Biochemist: Which surface does our 67-residue minibinder cover on its target, a bacterial DUF2829 domain-containing protein?

The target is: MEPQGKVDGCFIQVQQGIGWAIKQLQHGLKVRRRNWNGKGQWLGLQNADGQSMNTLPYVYIVTVDGHRVPWLCSQTDLLSTDWEIATAE

The starting binder is: SNSPMSPDEIADGVIRILREQLIAAGQSASELAKMTEEELARILRFEYPGLSEDIIRETAKIILERA

Folding the sequences together gives this model.
């Protein structure tokens, strides 16, 4: 089937860098770095929705104690390739 | 919510991504409903290598239920 073959070709195995992570966030998925193992942190995207004092979208991090704070992307995070979907497992 | 993702939530996000990719390829988003569970599981394994096989299979099933 043409769509299946093209979809498979579009998913060649590439390192999951910041671009991949942002794409997941933009579609409502949550991501974390594998290197954050044991910290219980992940990223989400807050869209501008009129309920917030900010009218622009922003990426937040959920800390190990469950607090949502704006994410400050380090150079290390920006250049990393160990991004993954944040699951309970 | 402030929880990590369940297969249900992963499926919703992946459906949005796959529909976008189909449209970008000049196809109808309805083509997603014509895929098999095995085809979806293969895509999930390649795109999301950190997911367990149990999550992959559950997510693929949910995608088909909602496509």
């Amino acid at each position: 089937m043409e769509p299946q073959g093209k979809v498979d070709g579009c998913f060649i195995q590439v390192q999951q860098g910041i671009g991949w992570a942002i794409k997941q966030l933009q579609h409502g998925l949550k991501v974390r770095r594998r290197n954050w193992n044991g910290k219980g942190q992940w990223l989400g995207l807050q869209n501008a929705d009129g309920q917030s004092m900010n009218t622009l979208p922003y990426v937040y991090i959920v800390t190990v104690d469950g607090h949502r704070v704006p994410w400050l992307c380090s150079q290390t995070d920006l250049l990393s390739t160990d991004w993954e979907i944040a699951t309970a497992e | 919510s402030n929880s990590p993702m369940s297969p249900d939530e992963i499926a919703d996000g992946v459906i949005r991504i796959l529909r976008e990719q189909l449209i970008a390829a000049g196809q109808s988003a309805s083509e997603l409903a014509k895929m098999t569970e095995e085809e979806l599981a293969r895509i999930l394994r390649f795109e999301y290598p950190g997911l367990s096989e149990d999550i992959i299979r559950e997510t693929a099933k949910i995608i088909l239920e909602r496509a």

Structural biologist: It covers the target helix bearing W20, Q24 and H27, the adjoining L29 and K30, and the tail from I85 to E89. The binder's N-terminal loop runs along target K30 and A86, its first helix meets target H27, and its Y48 rests against target W20, Q24 and I85. All structures and binding outcomes here are computed predictions, with nothing measured experimentally.

Biochemist: The first trial is N2G/Q27E. Should it be avoided?

Structural biologist: Yes, predicted binding drops sharply. Both are binder loop positions: N2 touches target V62 and hydrogen-bonds to target R68, while Q27 has no stable contact. The variant cannot be placed reliably on the target, and neither change can be blamed alone.

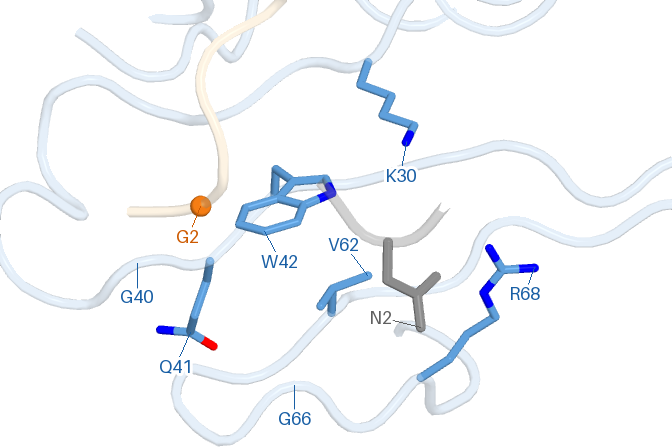
N2G is overlaid on the earlier pose near target V62 and R68, with the old side chain gray, the new residue orange and target residues blue. In every panel, a dashed line is a polar contact in that particular model; only those that persist from model to model count as bonds in the text.

Biochemist: What do you predict for complex formation with E58R?

Structural biologist: It is predicted to be favoured, so E58R joins the baseline. Neither side chain at this helix 4 position holds on to the target, and binder D54 now sits near the like-charged target E89. The contacts don't explain the gain.

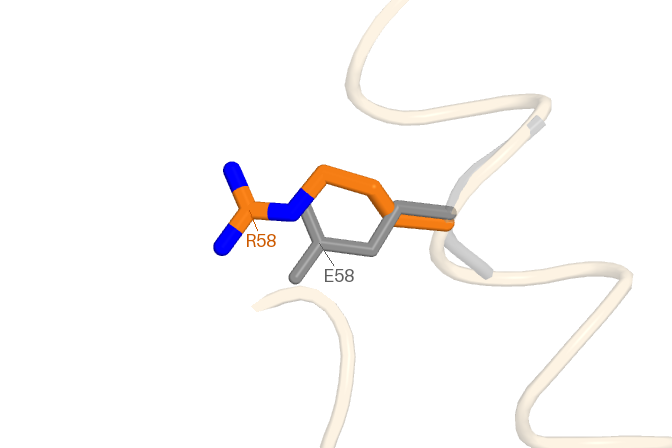
E58R is shown with no target residue close enough to draw.

Biochemist: In what direction, if any, would G13Y/R16L move binding?

Structural biologist: Downward, in the prediction. In helix 1, tyrosine presses against target G28 and L29, where glycine only grazes H27 and L29. Leucine gives up arginine's packing and backbone hydrogen bond with target H27. The binder shifts and gains some contacts, but its E20 loses target H27, and its Y48 loses target W20 and the hydrogen bond to Q24. Added bulk, the missing arginine or both may be responsible.

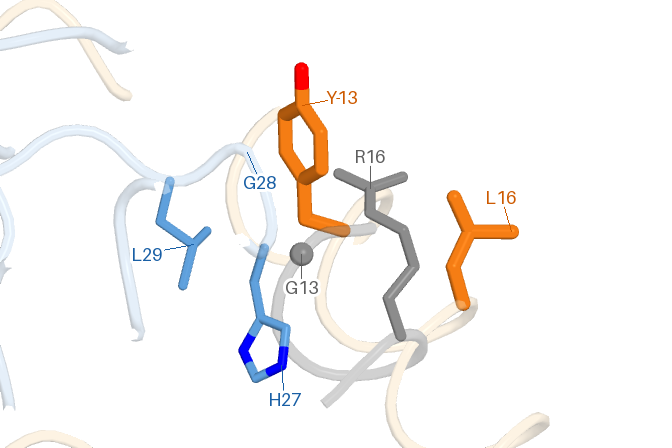
G13Y/R16L is shown beside target H27, G28 and L29.

Biochemist: Should E20I/R42Y be avoided?

Structural biologist: Yes, modelled binding falls steeply. Binder E20, in helix 1, hydrogen-bonds to target H27, while R42, in binder helix 3, has no lasting partner. Isoleucine's side chain cannot make that bond, but with paired changes and no dependable pose, that explanation is tentative.

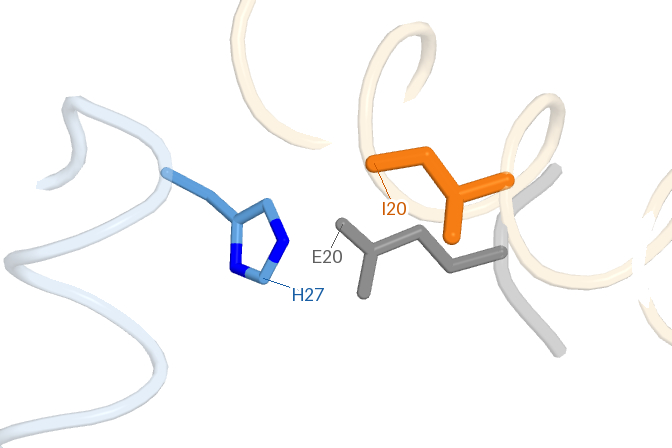
E20I is shown with target H27.

Biochemist: How would N2D/I17S affect complex formation?

Structural biologist: It is predicted to be about the same, so the baseline stays. Aspartate loses asparagine's hydrogen bonds to target R68 and the G66 backbone, while serine in helix 1 still touches target H27. New contacts may compensate: binder E20 forms a salt bridge with target K23, and binder L18 and Q21 reach target F11.

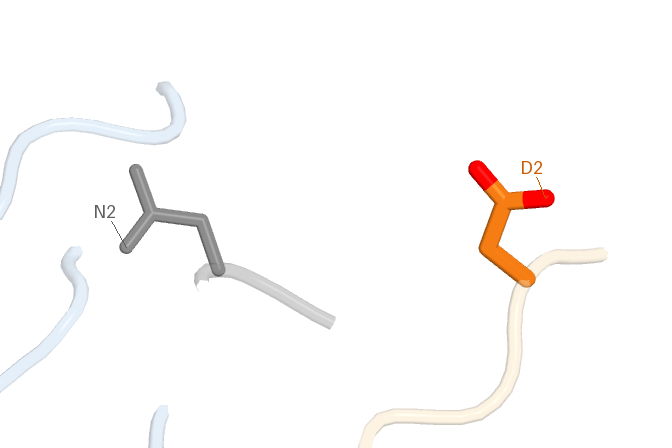
N2D is shown with the old binder overlaid on the new pose and no target residue near enough to draw.

Biochemist: Which way, if either, would I17V/E20I move binding?

Structural biologist: Far downward, as computed. Valine keeps position 17 against target H27, but isoleucine at 20 trades the hydrogen bond to that histidine for a glancing touch. Both trials containing E20I fare badly, which suggests a polar partner matters here, though neither isolates it.

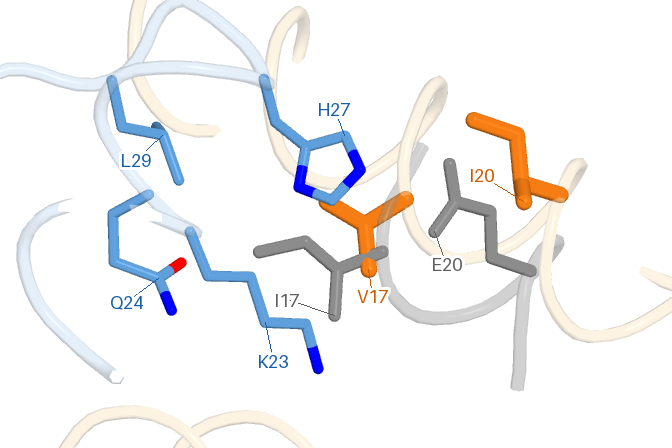
I17V/E20I is shown near target K23, Q24, H27 and L29.

Biochemist: Is M35Y a change to avoid?

Structural biologist: Yes, predicted binding is much weaker, and no reliable pose emerges. This binder loop methionine has no consistent target contact, so lost contacts don't explain it. Perhaps a rigid ring fits the binder's own fold less well than a flexible chain.

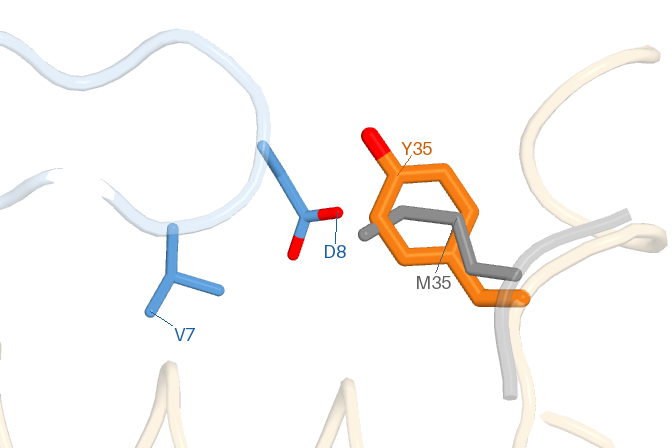
M35Y is shown with target V7 and D8.

Biochemist: Predict the effect of Y48H on complex formation.

Structural biologist: It is predicted to be strongly disfavoured. This loop tyrosine lies against target W20, Q24 and I85 and hydrogen-bonds to Q24. Histidine retains W20 and I85 but loses Q24, probably because the smaller ring cannot match the reach of tyrosine's hydroxyl.

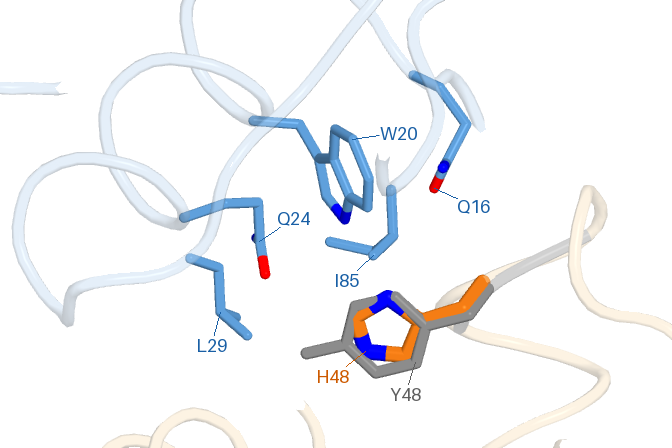
Y48H is shown among target W20, Q24 and I85.

Biochemist: In what direction, if any, does M5I take binding?

Structural biologist: Downward, by prediction. In the N-terminal loop, isoleucine keeps methionine's contacts with target L29 and K30 and its backbone hydrogen bond with target A86. However, binder S3 loses its backbone bond to target K30. Branching close to the main chain may disturb how this loop lies.

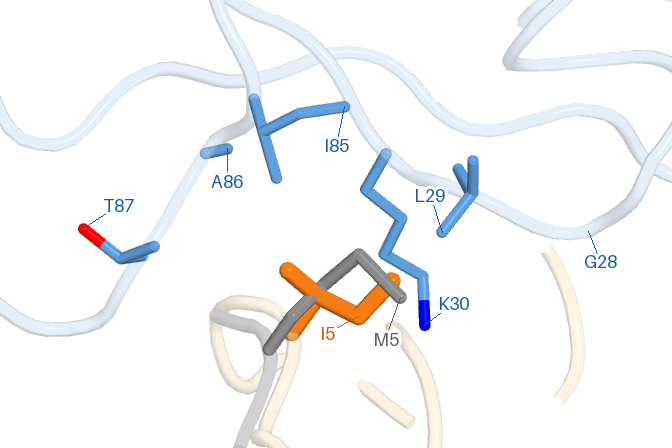
M5I is shown beside target L29, K30 and A86.

Biochemist: Should we avoid A25G/Y48H?

Structural biologist: Yes, expected binding drops a long way. Position 25, in helix 1, has no firm target contact before or after. Histidine again loses target Q24, and a new backbone hydrogen bond from binder E47 to target W20 doesn't rescue it. Given its result alone, Y48H could account for the fall.

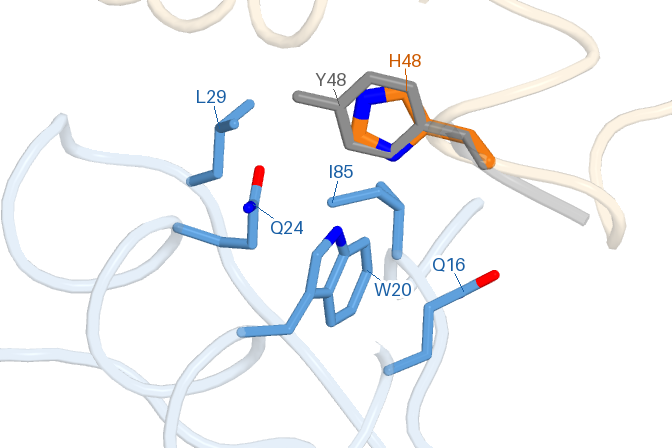
Y48H is shown with target Q16, W20, Q24 and I85.

Biochemist: What is the prediction for complex formation with M5E?

Structural biologist: It is predicted to be disfavoured. Glutamate keeps methionine's contacts, adds packing against target I85 and A86, and hydrogen-bonds to the target K30 backbone, while binder S52 loses its bond to target E89. The cost of placing a charge among nonpolar side chains may outweigh the extra contacts.

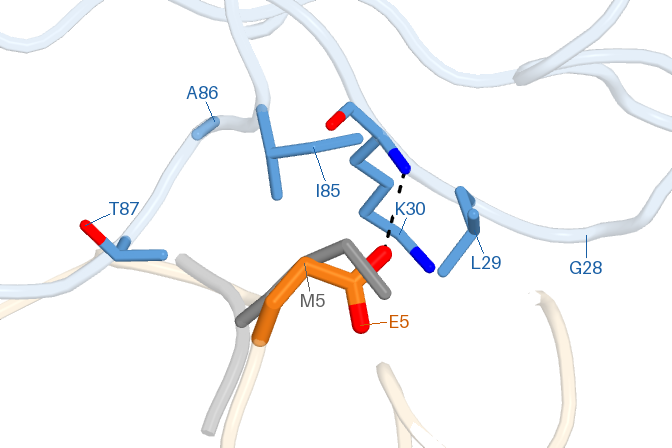
M5E is shown near target L29, K30, I85 and A86.

Biochemist: Which way, if at all, would Q21E move binding?

Structural biologist: Upward in the prediction, and it joins E58R in the baseline. This helix 1 glutamine only brushes target K23, whereas glutamate forms a salt bridge with it and touches target M1. Adding a complementary charge with little change in shape plausibly explains the gain.

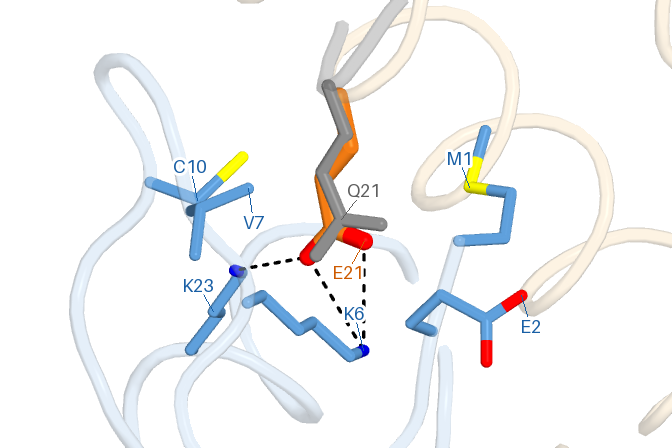
Q21E is shown with target residues including M1 and K23.

Biochemist: Should G13K be avoided?

Structural biologist: Yes, computed binding drops. Lysine settles against target G28 and L29, where glycine makes little contact, but binder R16 and E20 stop packing against target H27, and E20 loses its hydrogen bond there. As in the trial with tyrosine, a large side chain seems to wedge helix 1 out of place.

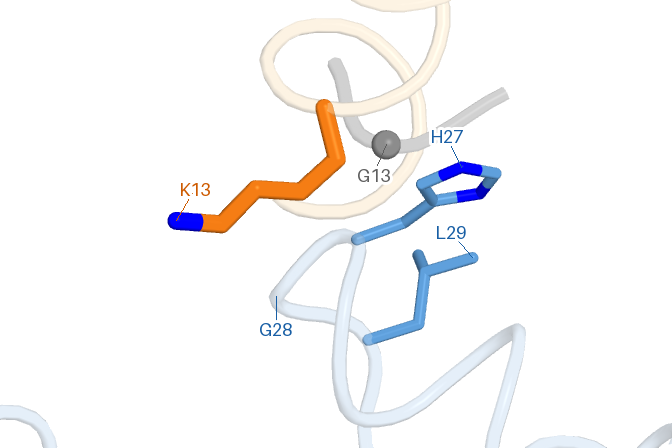
G13K is shown beside target H27, G28 and L29.

Biochemist: What would S1G do to complex formation?

Structural biologist: It is predicted to leave it essentially unaffected, and isn't carried forward. The binder's first residue hydrogen-bonds to target K30 through its backbone, which needs no side chain. Glycine adds a backbone bond to target R68 without evident benefit.

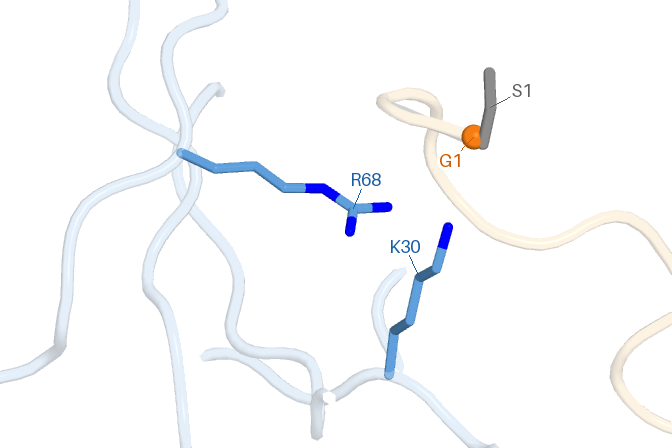
S1G is shown with target K30 and R68.

Biochemist: In what direction, if any, would Y48A move binding?

Structural biologist: Steeply downward, as modelled. Alanine only skims target Q16, W20 and I85. A methyl group offers neither the ring's broad packing surface nor a hydrogen bond to target Q24, which likely explains the loss.

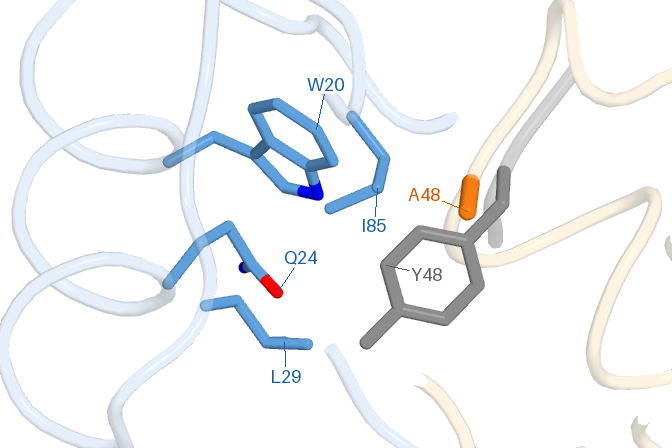
Y48A is shown among target W20, Q24, L29 and I85.

Biochemist: Is L18G/R42N one to avoid?

Structural biologist: Yes, predicted binding falls. Glycine removes leucine's faint contact with target M1, position 42 has no settled partner either way, and binder Y48 stops packing against target Q24. Glycine may loosen helix 1, but the trial doesn't separate the changes.

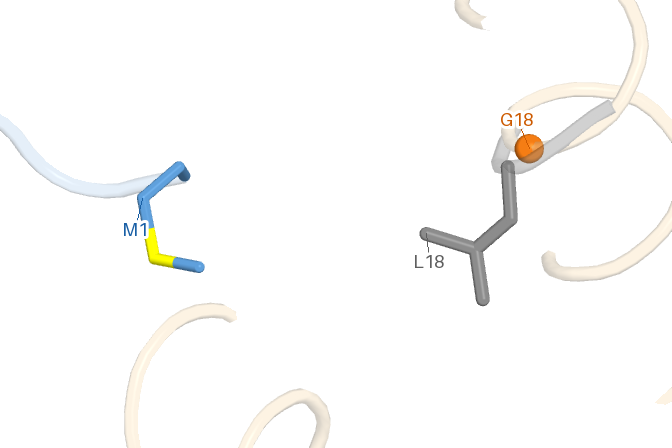
L18G is shown near target M1.

Biochemist: Predict the outcome of L18M for complex formation.

Structural biologist: It is predicted to be about unchanged, and the baseline keeps leucine. Both side chains just graze target M1, and both are nonpolar and comfortable in a helix, so they probably serve alike.

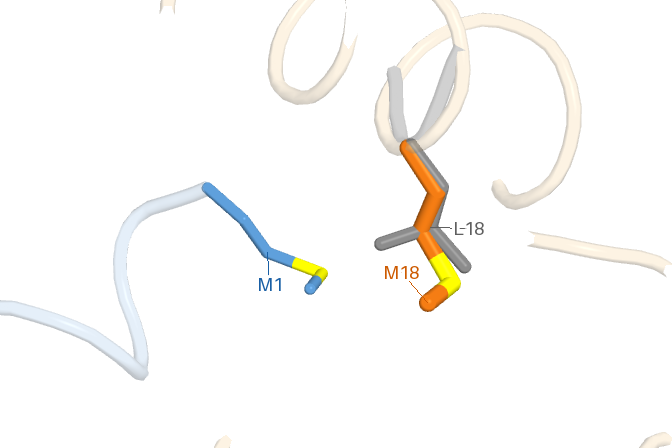
L18M is shown near target M1.

Biochemist: Which way, if either, does Y48I send binding?

Structural biologist: Far downward, in the prediction. Isoleucine holds target I85 but loses W20 and Q24, and binder I55 comes away from target T87. Hydrophobicity alone appears insufficient at this position.

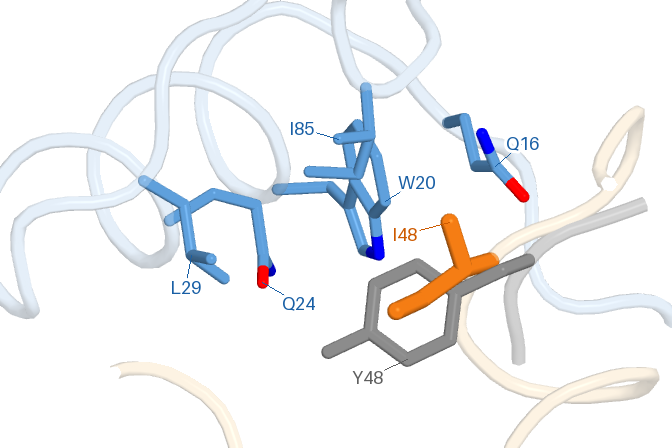
Y48I is shown with target W20, Q24 and I85.

Biochemist: Should E47K/R66K be avoided?

Structural biologist: No, it boosts predicted binding, and both changes enter the baseline. In helix 3, E47's backbone bond to target W20 gives way to a hydrogen bond from lysine to the target I12 backbone. Position 66, in helix 4, has no stable contact either way. The pose shifts: binder L18 and E21 meet target F11, and binder E20 takes over from E21 in the salt bridge with target K23. Lysine 47 is the likelier contributor, but neither change is tested alone.

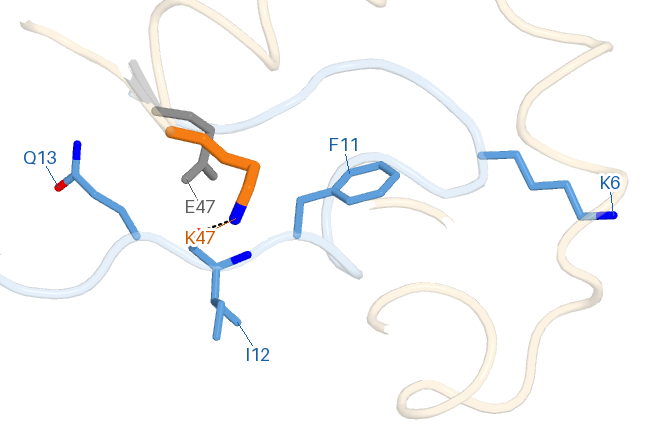
E47K is shown beside target K6, F11, I12 and Q13.

Biochemist: Which design comes out best overall?

Structural biologist: The one carrying Q21E/E47K/E58R/R66K, which is predicted to bind far better than the start and has a confidently modelled interface.

Its sequence is: SNSPMSPDEIADGVIRILREELIAAGQSASELAKMTEEELARILRFKYPGLSEDIIRRTAKIILEKA

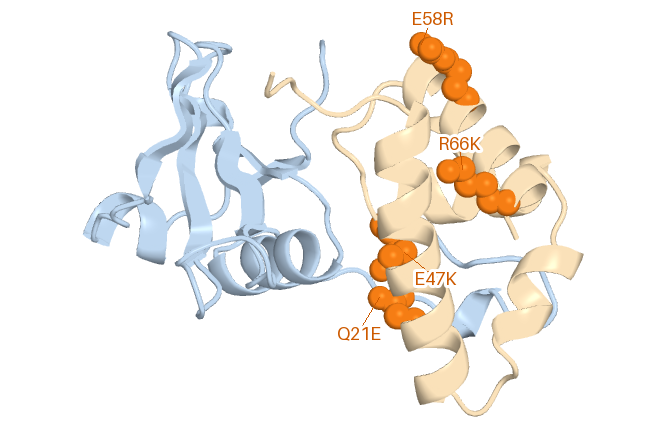
The final complex is shown with the target pale blue, the binder pale orange and side chains that differ from the start as orange spheres.

Biochemist: So what does this target want from a binder?

Structural biologist: The predictions most clearly favour tyrosine at binder position 48, with its ring against target W20 and I85 and a hydrogen bond to target Q24. They prefer methionine at 5, beside target L29 and K30, and glycine at 13, which seems to let binder R16 and E20 reach target H27. Glutamates at 20 and 21 suit the surface around target K23. Arginine at 58 helps for reasons the contacts don't reveal, and lysines at 47 and 66 help when introduced together.

In the final model, binder L18, L22, M35 and I43 also gather around target F11, and binder R42 pairs with target D8, suggesting a need for nonpolar side chains with a positive charge nearby. The predictions argue against histidine, alanine or isoleucine at binder position 48, isoleucine or glutamate at 5, bulk at 13, tyrosine at 35 and, on the evidence of paired changes only, isoleucine at 20.